A binder for this site on the TIGR02444 family protein from a Pseudomonadota bacterium has to cover a largely helical surface where leucines and aromatic rings lie among lysine, arginine and glutamate side chains. Burying the greasy patches is favorable, but a charge buried alongside them needs a partner to replace the water it loses.

Target sequence: MNELPAHPFWGWSLEIYGRPGVEETLLDLQDRLGLDVNLLLFACWTGATGRGRLAGGEWTRLIDGTADWRANVVEPLRAIRRHLKDLGDKPGATALYETIKALELEAEHAAQLAIACMATDIGESDVAAAIQIADASANLEGCIAAAGLSLSDGDRALLISLARGCCGCPQA

Starting nanobody: QVQLQESGGGLVQPGGSLRLSCAASGDILDIWFTGWYRQSPGKQRELVATILVTGSKYHVYSVKGRFTISRENAKNAWYLQMNSLKPEDTGVYYCHAFLDERGNSWGQGTQVTVSS

Co-folded model of the target and the binder:
């Protein structure tokens, strides 16, 4: 039985994708703003687990340290997978689609491990949900600011909604 | 769209075993990972186990070593073998599939009750 390497961030991410609205928000931010979903998840995970807030310089370091893997491994695999899906009924396309899809998922997992290894390990703590949401929201804004992006008022509302969805607190 | 149907729940004594089954139909190529969630009375729905298209499996700490997720691709089905059941495992178990950029699909739920 093959299990993925044991890291709490990956297991947490798999659970979070099962929550209402989370995946849709992550994909919207990725597609519109070019943001790395794994960094957005890490921003939320850090707040949700009581690890607090990362400084803007830390976000810059994480973005810079993962950029090559994303540009030269993850994104090319994604482009191939999407193209194969558009080919539909071409002989062999379905089998290759499934193979490339599995490779893309492994590359995303590796990206998450790299983020977790590069980040300063503050350690988890048990904090109130309101603090988790506030910290996740601040981390999301810090990550986006380090990426050199400005947030609209609508984008800020999406980040708050994402933080709430990731921290396990029902909508207030 | 993917339609999911669970079976296999029931009443069992502590230390007993159950096997849950989930069958999927529809756009199964859109599935990225599948799994099981559970909801205990008064609590939120929580992940129990997941299996990815890579074949890799993930079990939450509270069930690791006791529960095993598996998938049978030929039948588009996945299973949760639950051994050494405890009263705190009581809840409604939902099968789950995460689809290619289309979000989550859920079964109707099957009750698992662990009681003396």
């Amino acid at each position: 039985m093959n299990e993925l390497p044991a890291h709490p961030f990956w297991g947490w991410s798999l659970e979070i994708y099962g929550r209402p609205g989370v995946e849709e928000t992550l994909l919207d931010l990725q597609d519109r703003l070019g943001l790395d979903v794994n960094l957005l998840l890490f921003a939320c995970w850090t707040g949700a687990t009581g690890r607090g807030r990362l400084a803007g310089g830390e976000w810059t370091r994480l973005i810079d340290g993962t950029a090559d893997w994303r540009a030269n491994v993850v994104e090319p695999l994604r482009a191939i997978r999407r193209h194969l899906k558009d080919l539909g009924d071409k002989p062999g396309a379905t089998a290759l689609y499934e193979t490339i899809k599995a490779l893309e998922l492994e590359a995303e997992h590796a990206a998450q491990l790299a983020i977790a290894c590069m980040a300063t390990d503050i350690g988890e703590s048990d904090v109130a949900a309101a603090i988790q949401i506030a910290d996740a929201s601040a981390n999301l804004e810090g990550c986006i600011a380090a990426a050199g992006l400005s947030l609209s008022d609508g984008d800020r509302a999406l980040l708050i909604s994402l933080a709430r969805g990731c921290c396990g607190c029902p909508q207030a | 769209q993917v339609q999911l149907q669970e079976s296999g729940g029931g009443l069992v004594q502590p230390g007993g075993s159950l096997r849950l089954s989930c069958a999927a139909s529809g756009d199964i190529l859109d599935i990225w990972f599948t799994g099981w969630y559970r909801q205990s009375p008064g609590k939120q729905r929580e992940l129990v186990a997941t299996i990815l298209v890579t074949g890799s499996k993930y079990h939450v700490y509270s069930v690791k070593g006791r529960f095993t997720i598996s998938r049978e691709n030929a039948k588009n089905a996945w299973y949760l073998q639950m051994n050494s059941l405890k009263p705190e495992d009581t809840g409604v178990y939902y099968c789950h599939a995460f689809l290619d950029e289309r979000g989550n699909s859920w079964g109707q739920g099957t009750q698992v009750t662990v009681s003396s």

All structures here were modelled, and computation rather than experiment decided whether a change strengthened binding, weakened it or left it alone. Nanobody positions are numbered sequentially, not by an antibody scheme. Each round was built on and compared with the template, the best design up to that point.

The first round combined V to R at position 53 and Y to F at position 58, both in CDR2, with N to S at position 104 in CDR3, and it underperformed badly in silico. In the template, V53 lay against target A102, Y58 covered target G11 and L14, and N104 hydrogen-bonded to the backbone of target Y17. The variant could not be placed reliably. A long cation may fit poorly where a small hydrophobe sat, but no one substitution could be blamed.

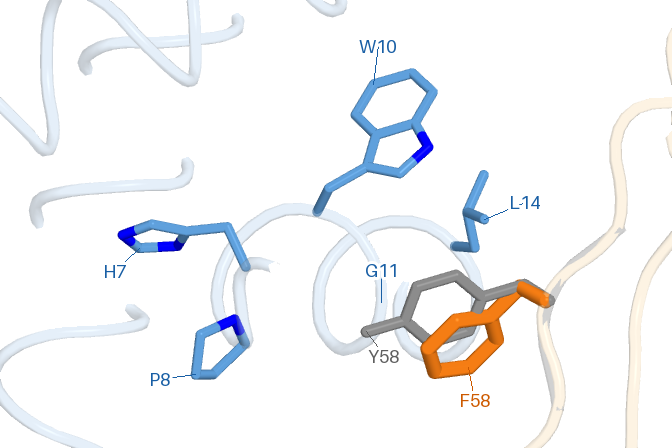
Y to F at position 58, laid onto the template's pose near target W10, G11 and L14, with the old side chain gray, the new one orange and target residues blue. Here and below, any dashes link polar atoms that lie close in one sampled model; the discussion ignores those that don't recur across predictions.

Pairing T to V at position 54 with Y to F at position 58, both in CDR2, was predicted to be strongly deleterious. T54 had rested against target A102, L105 and E106, and the variant had no dependable binding mode. Both substitutions removed a hydroxyl while roughly keeping the shape, which suggests that at least one of those polar groups mattered.

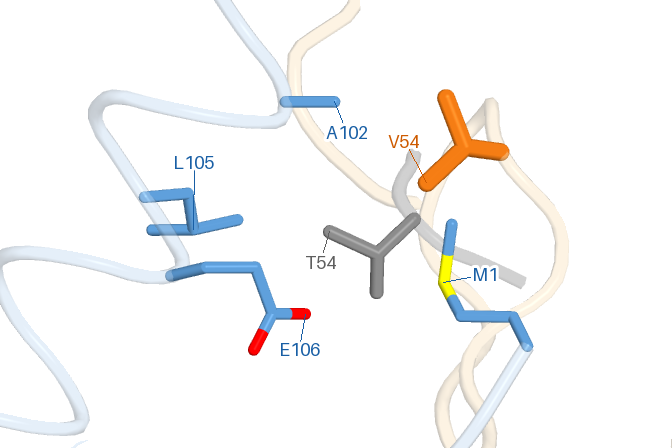
T to V at position 54, with target A102, L105 and E106.

F to W at position 98, in CDR3, outperformed the template in silico. Tryptophan kept the phenylalanine's contacts with target Y17 and E23 and added a hydrogen bond to E23, as an indole NH can. Elsewhere, binder F33 and V53 reached target L105 as W32 left it, and framework Y37 met target G18, so the gain need not have come from the new bond. W98 was carried forward.

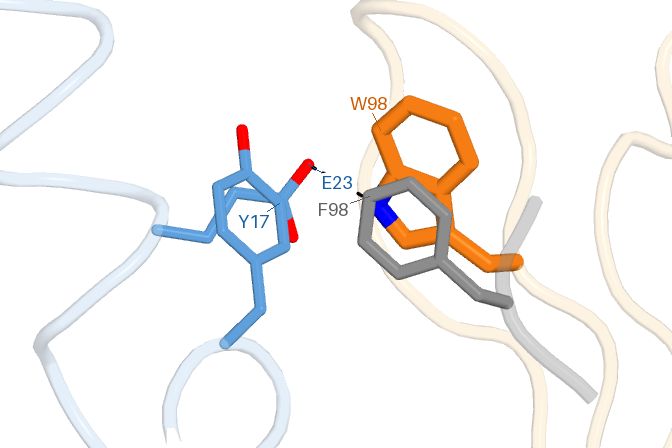
F to W at position 98, with target Y17 and E23.

The next round made L to F at position 29 in CDR1, T to I at position 54 and W to L at position 98, with a heavily deleterious predicted effect. L29 had lain against target T94 and E98, its backbone bonded to target K101. With no trustworthy model of the complex, crowding by the larger residues at 29 or 54 was only one possible cause.

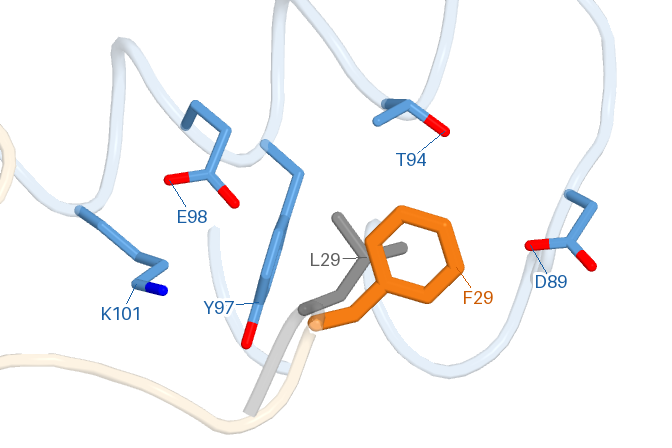
L to F at position 29, with target T94, Y97, E98 and K101.

I to M at position 31 in CDR1, together with W to L at position 98, was predicted to be beneficial. I31 had made a backbone hydrogen bond to target K101, which M31 only grazed. L98 kept the contact with target Y17 but gave up E23, and binder L29 lost target T94. These losses did not explain the improvement, though they showed that the bond to E23 was dispensable. Both substitutions entered the template.

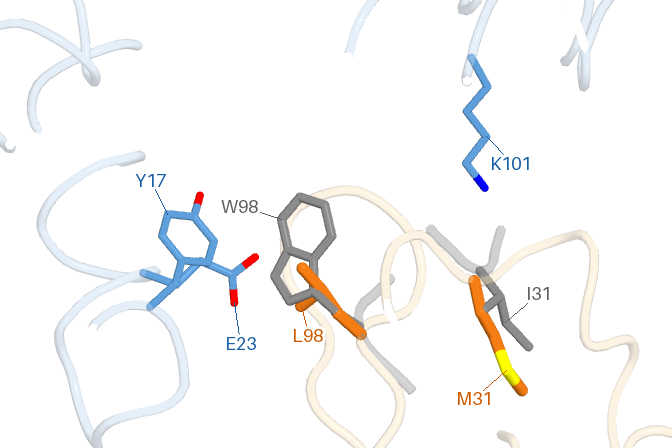
W to L at position 98 and I to M at position 31, with target Y17, E23 and K101.

A variant with W to R at position 32 in CDR1, T to Q at position 54 and R to H at position 102 in CDR3 fell far behind in silico. W32 had lain against target R81 and K101, whereas R32 only brushed K101 and L105. An indole suits the long stems and cationic tips of such residues, while arginine would probably be repelled. Q54 hydrogen-bonded to target E106 but lost L105, and position 102 had no lasting contact either way. The lost ring was a plausible cause, though not an isolated one.

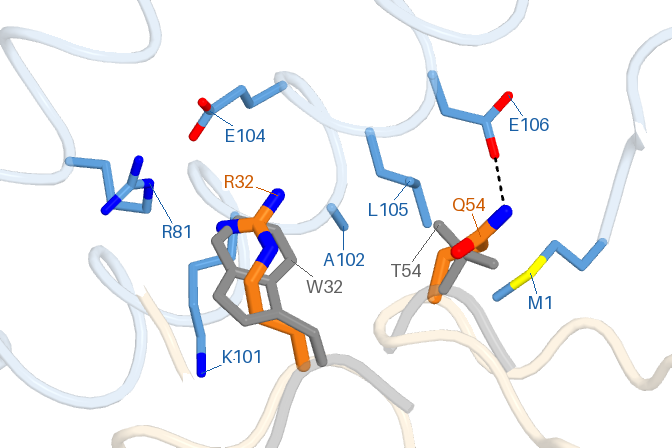
T to Q at position 54 and W to R at position 32, with target R81, K101, A102, L105 and E106.

L to A at position 29 and T to M at position 34, both in CDR1, were together predicted to be neutral. Alanine lost the contact with target E98 but kept the backbone bond to K101, which needs no particular side chain. Position 34 stayed clear of the target. Binder D30 gained a hydrogen bond to target Y97, M31 bonded to K101 through its backbone, and W32 reached target E104, perhaps offsetting the loss. The template was unchanged.

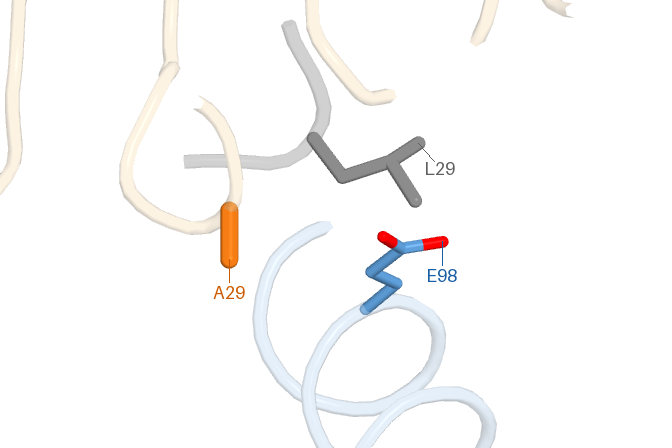
L to A at position 29, with target E98.

L to A at position 29 and T to M at position 34 were then joined by R to P at position 102, and this variant outperformed the template in silico. The contacts changed much as before, and neither R102 nor P102 steadily touched the target. Because the pair alone had been neutral, the proline appeared to make the difference, at least in this background. It may have stiffened CDR3, or removed a positive charge from a loop that approached target R81. All three substitutions were kept.

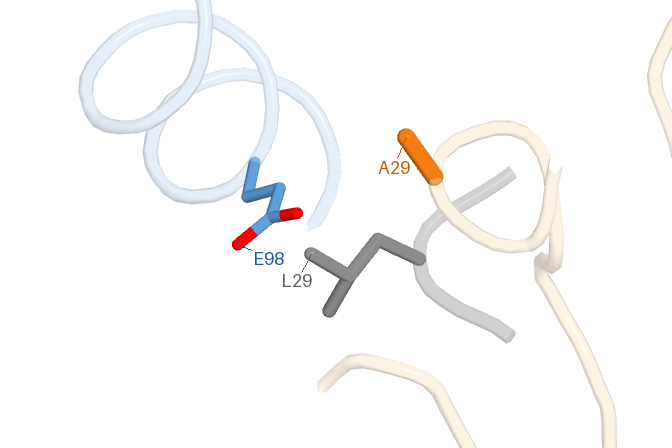
L to A at position 29, with target E98.

Combining D to M at position 30 in CDR1, L to F at position 52 in CDR2 and L to F at position 98 was predicted to be highly deleterious. D30 had formed a salt bridge with target K85 and hydrogen bonds with Y97 and K101, while L52 sat against target W10, L14 and L105. No credible pose emerged. Methionine cannot pair with a lysine's charge, and a rigid ring may not have fitted the leucine's place, but the effects could not be separated.

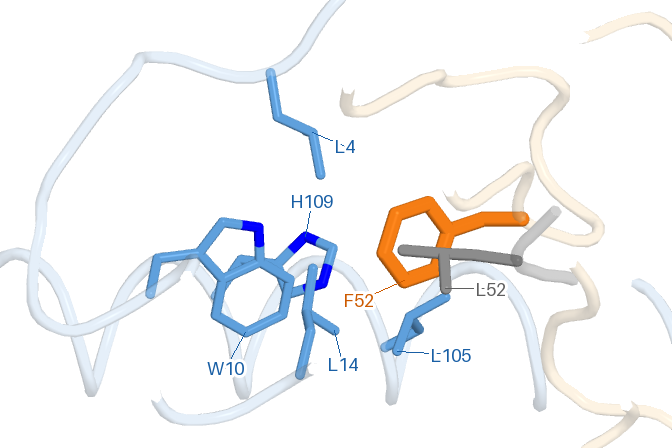
L to F at position 52, with target W10, L14 and L105.

Within CDR2, T to H at position 54, S to G at position 56 and Y to K at position 58 together underperformed by a wide computed margin. Y58 had by now added a hydrogen bond to target E15 to its cover of G11 and L14, while S56 only skimmed target E3. The variant's placement was uncertain. Lysine would lack the flat ring that can lie over a helix glycine, and histidine may have been too bulky beside target A102.

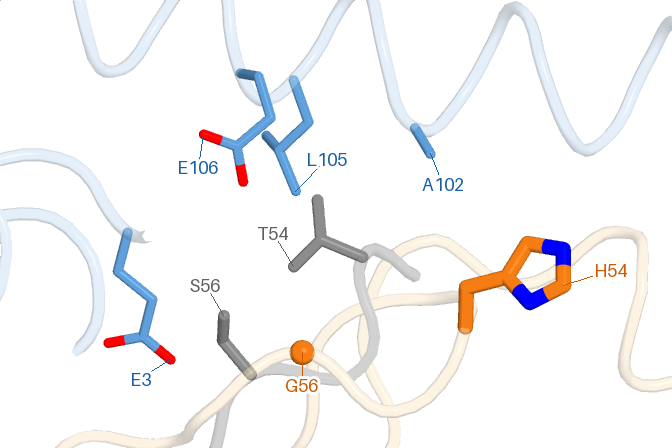
T to H at position 54 and S to G at position 56, laid onto the template's pose near target E3, A102, L105 and E106.

D to L at position 30, Y to D at position 58 and N to V at position 104 were jointly predicted to be very deleterious. Again the complex could not be modelled with confidence. Leucine removed the partner of target K85, and aspartate would bring a negative charge near target E15; either could have been costly. N104 had been making only glancing contact with target Y17, G18 and E23.

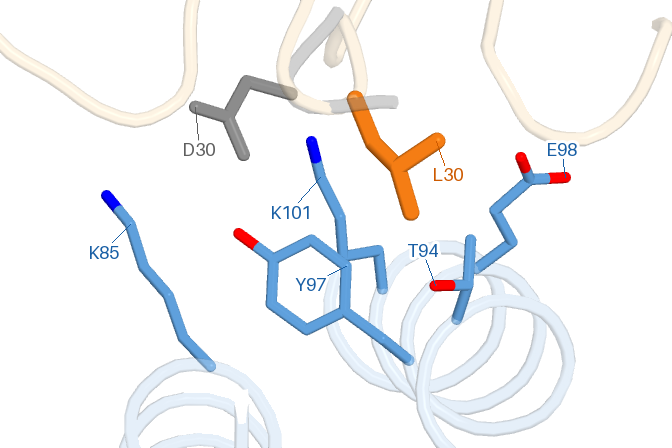
D to L at position 30, with target K85, Y97 and K101.

D to S at position 27, in CDR1, made no appreciable difference in silico. Neither residue held a steady contact with the target, so this charge apparently contributed little. The template retained D27.

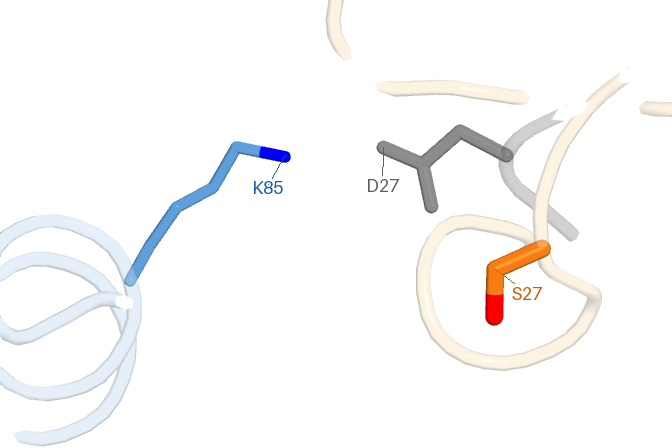
D to S at position 27, with target K85.

With L to Y at position 98, the design underperformed severely in silico. Tyrosine kept the contact with target Y17 and added a hydrogen bond to E23. Binder N104 bonded to the Y17 backbone again, while Y58 lost its packing against target E15. Tryptophan had also bonded to E23 and had improved on phenylalanine, so that bond did not predict the outcome, and the contacts left the size of the drop unexplained.

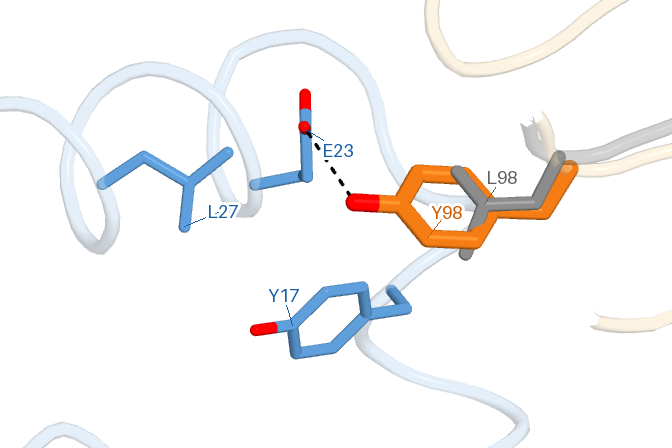
L to Y at position 98, with target Y17, E23 and L27.

S to W at position 56, in CDR2, was predicted to be deleterious. Where serine had scarcely reached target E3, tryptophan settled against target W10, L14 and H109. Across the interface, however, binder D30 lost its salt bridge with target K85. The added hydrophobic contact may have come at the price of how the whole nanobody sat.

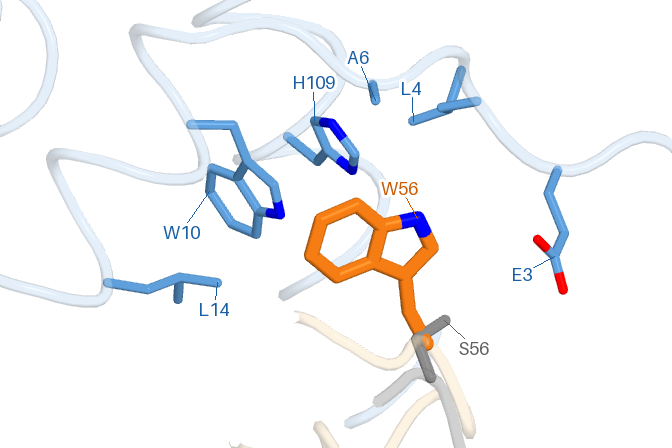
S to W at position 56, with target E3, W10, L14 and H109.

The single substitution V to G at position 53 proved strongly deleterious in the prediction. Valine had leaned on target K101 and L105, whereas glycine hardly met A102, and the nanobody shifted. Binder A29 and M31 lost their backbone bonds to K101, and D30 left target K85 to end up near the like charge of E98. New hydrogen bonds from T54 and S56 to target E106 did not compensate. The valine probably served as a wedge that kept CDR1 in register.

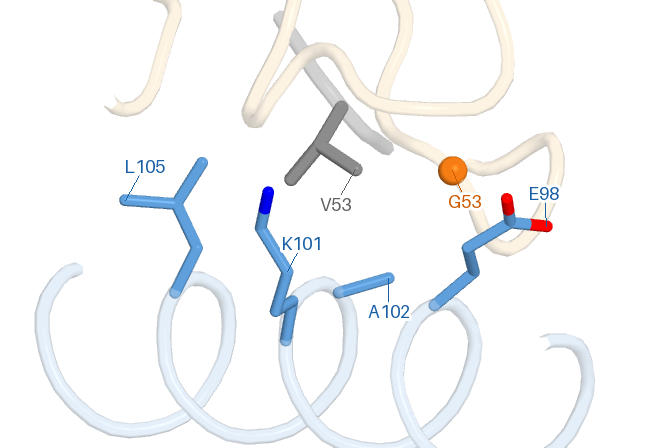
V to G at position 53, with target E98, K101, A102 and L105.

W to F at position 32 and F to Y at position 33 in CDR1, with D to E at position 100 in CDR3, underperformed greatly in silico. The smaller F32 kept target R81 and K101 but lost E104 and L105. Y33 touched target L14 and L105 as F33 had, bringing a hydroxyl to a greasy patch. E100 kept the salt bridge with R81 and added target R82, but lost the hydrogen bond to Y97. Binder L52 and V53 also slipped off L14 and L105, respectively, suggesting that these conservative changes had collectively loosened the central packing.

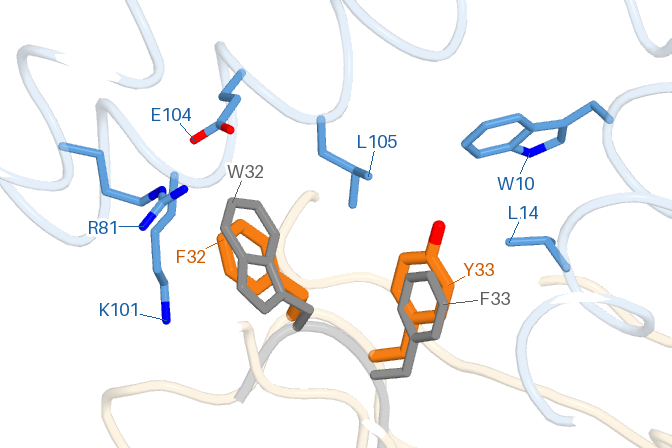
W to F at position 32 and F to Y at position 33, with target L14, R81, K101, E104 and L105.

N to H at position 104 came out neutral in the prediction. Histidine hydrogen-bonded to the backbone of target Y17, which asparagine had only lightly touched in the template. A bond at the rim may simply replace one to water, and the substitution was not adopted.

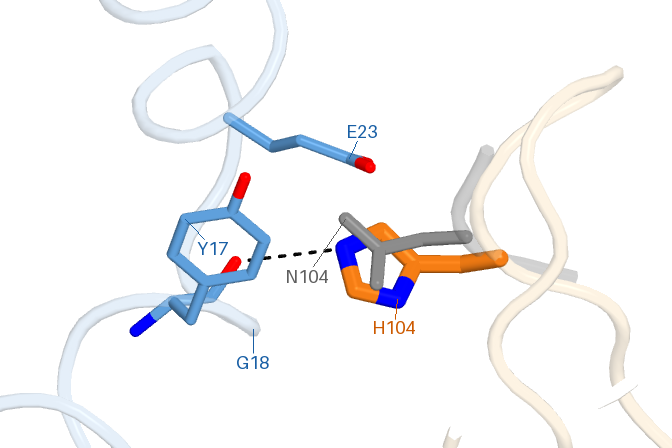
N to H at position 104, with target Y17, G18 and E23.

L to F at position 98, this time alone, underperformed the template in silico. Phenylalanine touched both target Y17 and E23, where leucine touched only Y17. The extra contact did not account for the decline, but in this background leucine had now fared better than both phenylalanine and tyrosine.

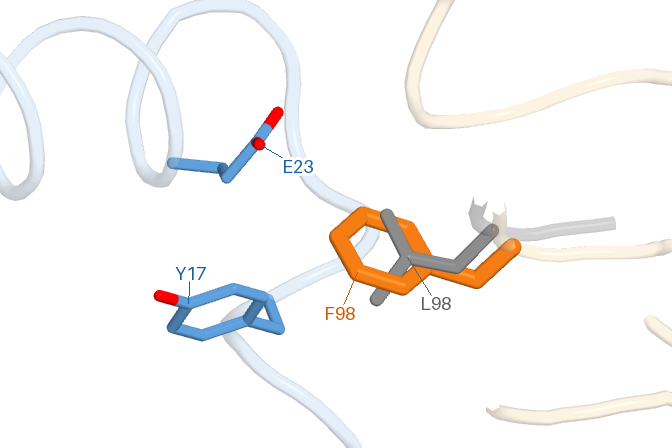
L to F at position 98, with target Y17 and E23.

The best design overall was therefore the template from the eighth round, which differed from the start by A29, M31, M34, L98 and P102. It far outperformed the starting nanobody in silico, and its interface was modelled with confidence.

Final sequence: QVQLQESGGGLVQPGGSLRLSCAASGDIADMWFMGWYRQSPGKQRELVATILVTGSKYHVYSVKGRFTISRENAKNAWYLQMNSLKPEDTGVYYCHALLDEPGNSWGQGTQVTVSS

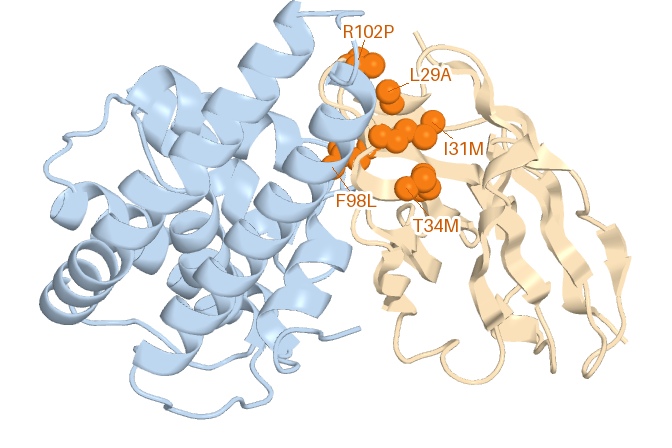
The final complex, with the target pale blue, the binder pale orange and side chains that differ from the start as orange spheres.

The predictions favored a hydrophobic center, with binder F33, L52 and V53 against the patch formed by target W10, L14, L105 and the stem of K101. Around it, they favored tryptophan at 32 against target R81 and K101, threonine at 54 beside A102 and E106, and tyrosine at 58 over G11 and bonded to E15. Aspartates at 30 and 100 paired with target K85 and R81, while the backbone of binder positions 29 to 31 held K101. Much of this rested on modelled contacts and combined substitutions. Single changes supported valine at 53 and leucine at 98, and a matched comparison supported proline at 102.

The predictions argued against glycine at 53, tryptophan at 56, and phenylalanine or tyrosine in place of L98, and every variant that replaced D30, W32, T54 or Y58 did much worse. Positions 27 and 104 tolerated serine and histidine, respectively. Overall, the models favored preserving the central packing and its flanking salt bridges over adding contacts at the rim.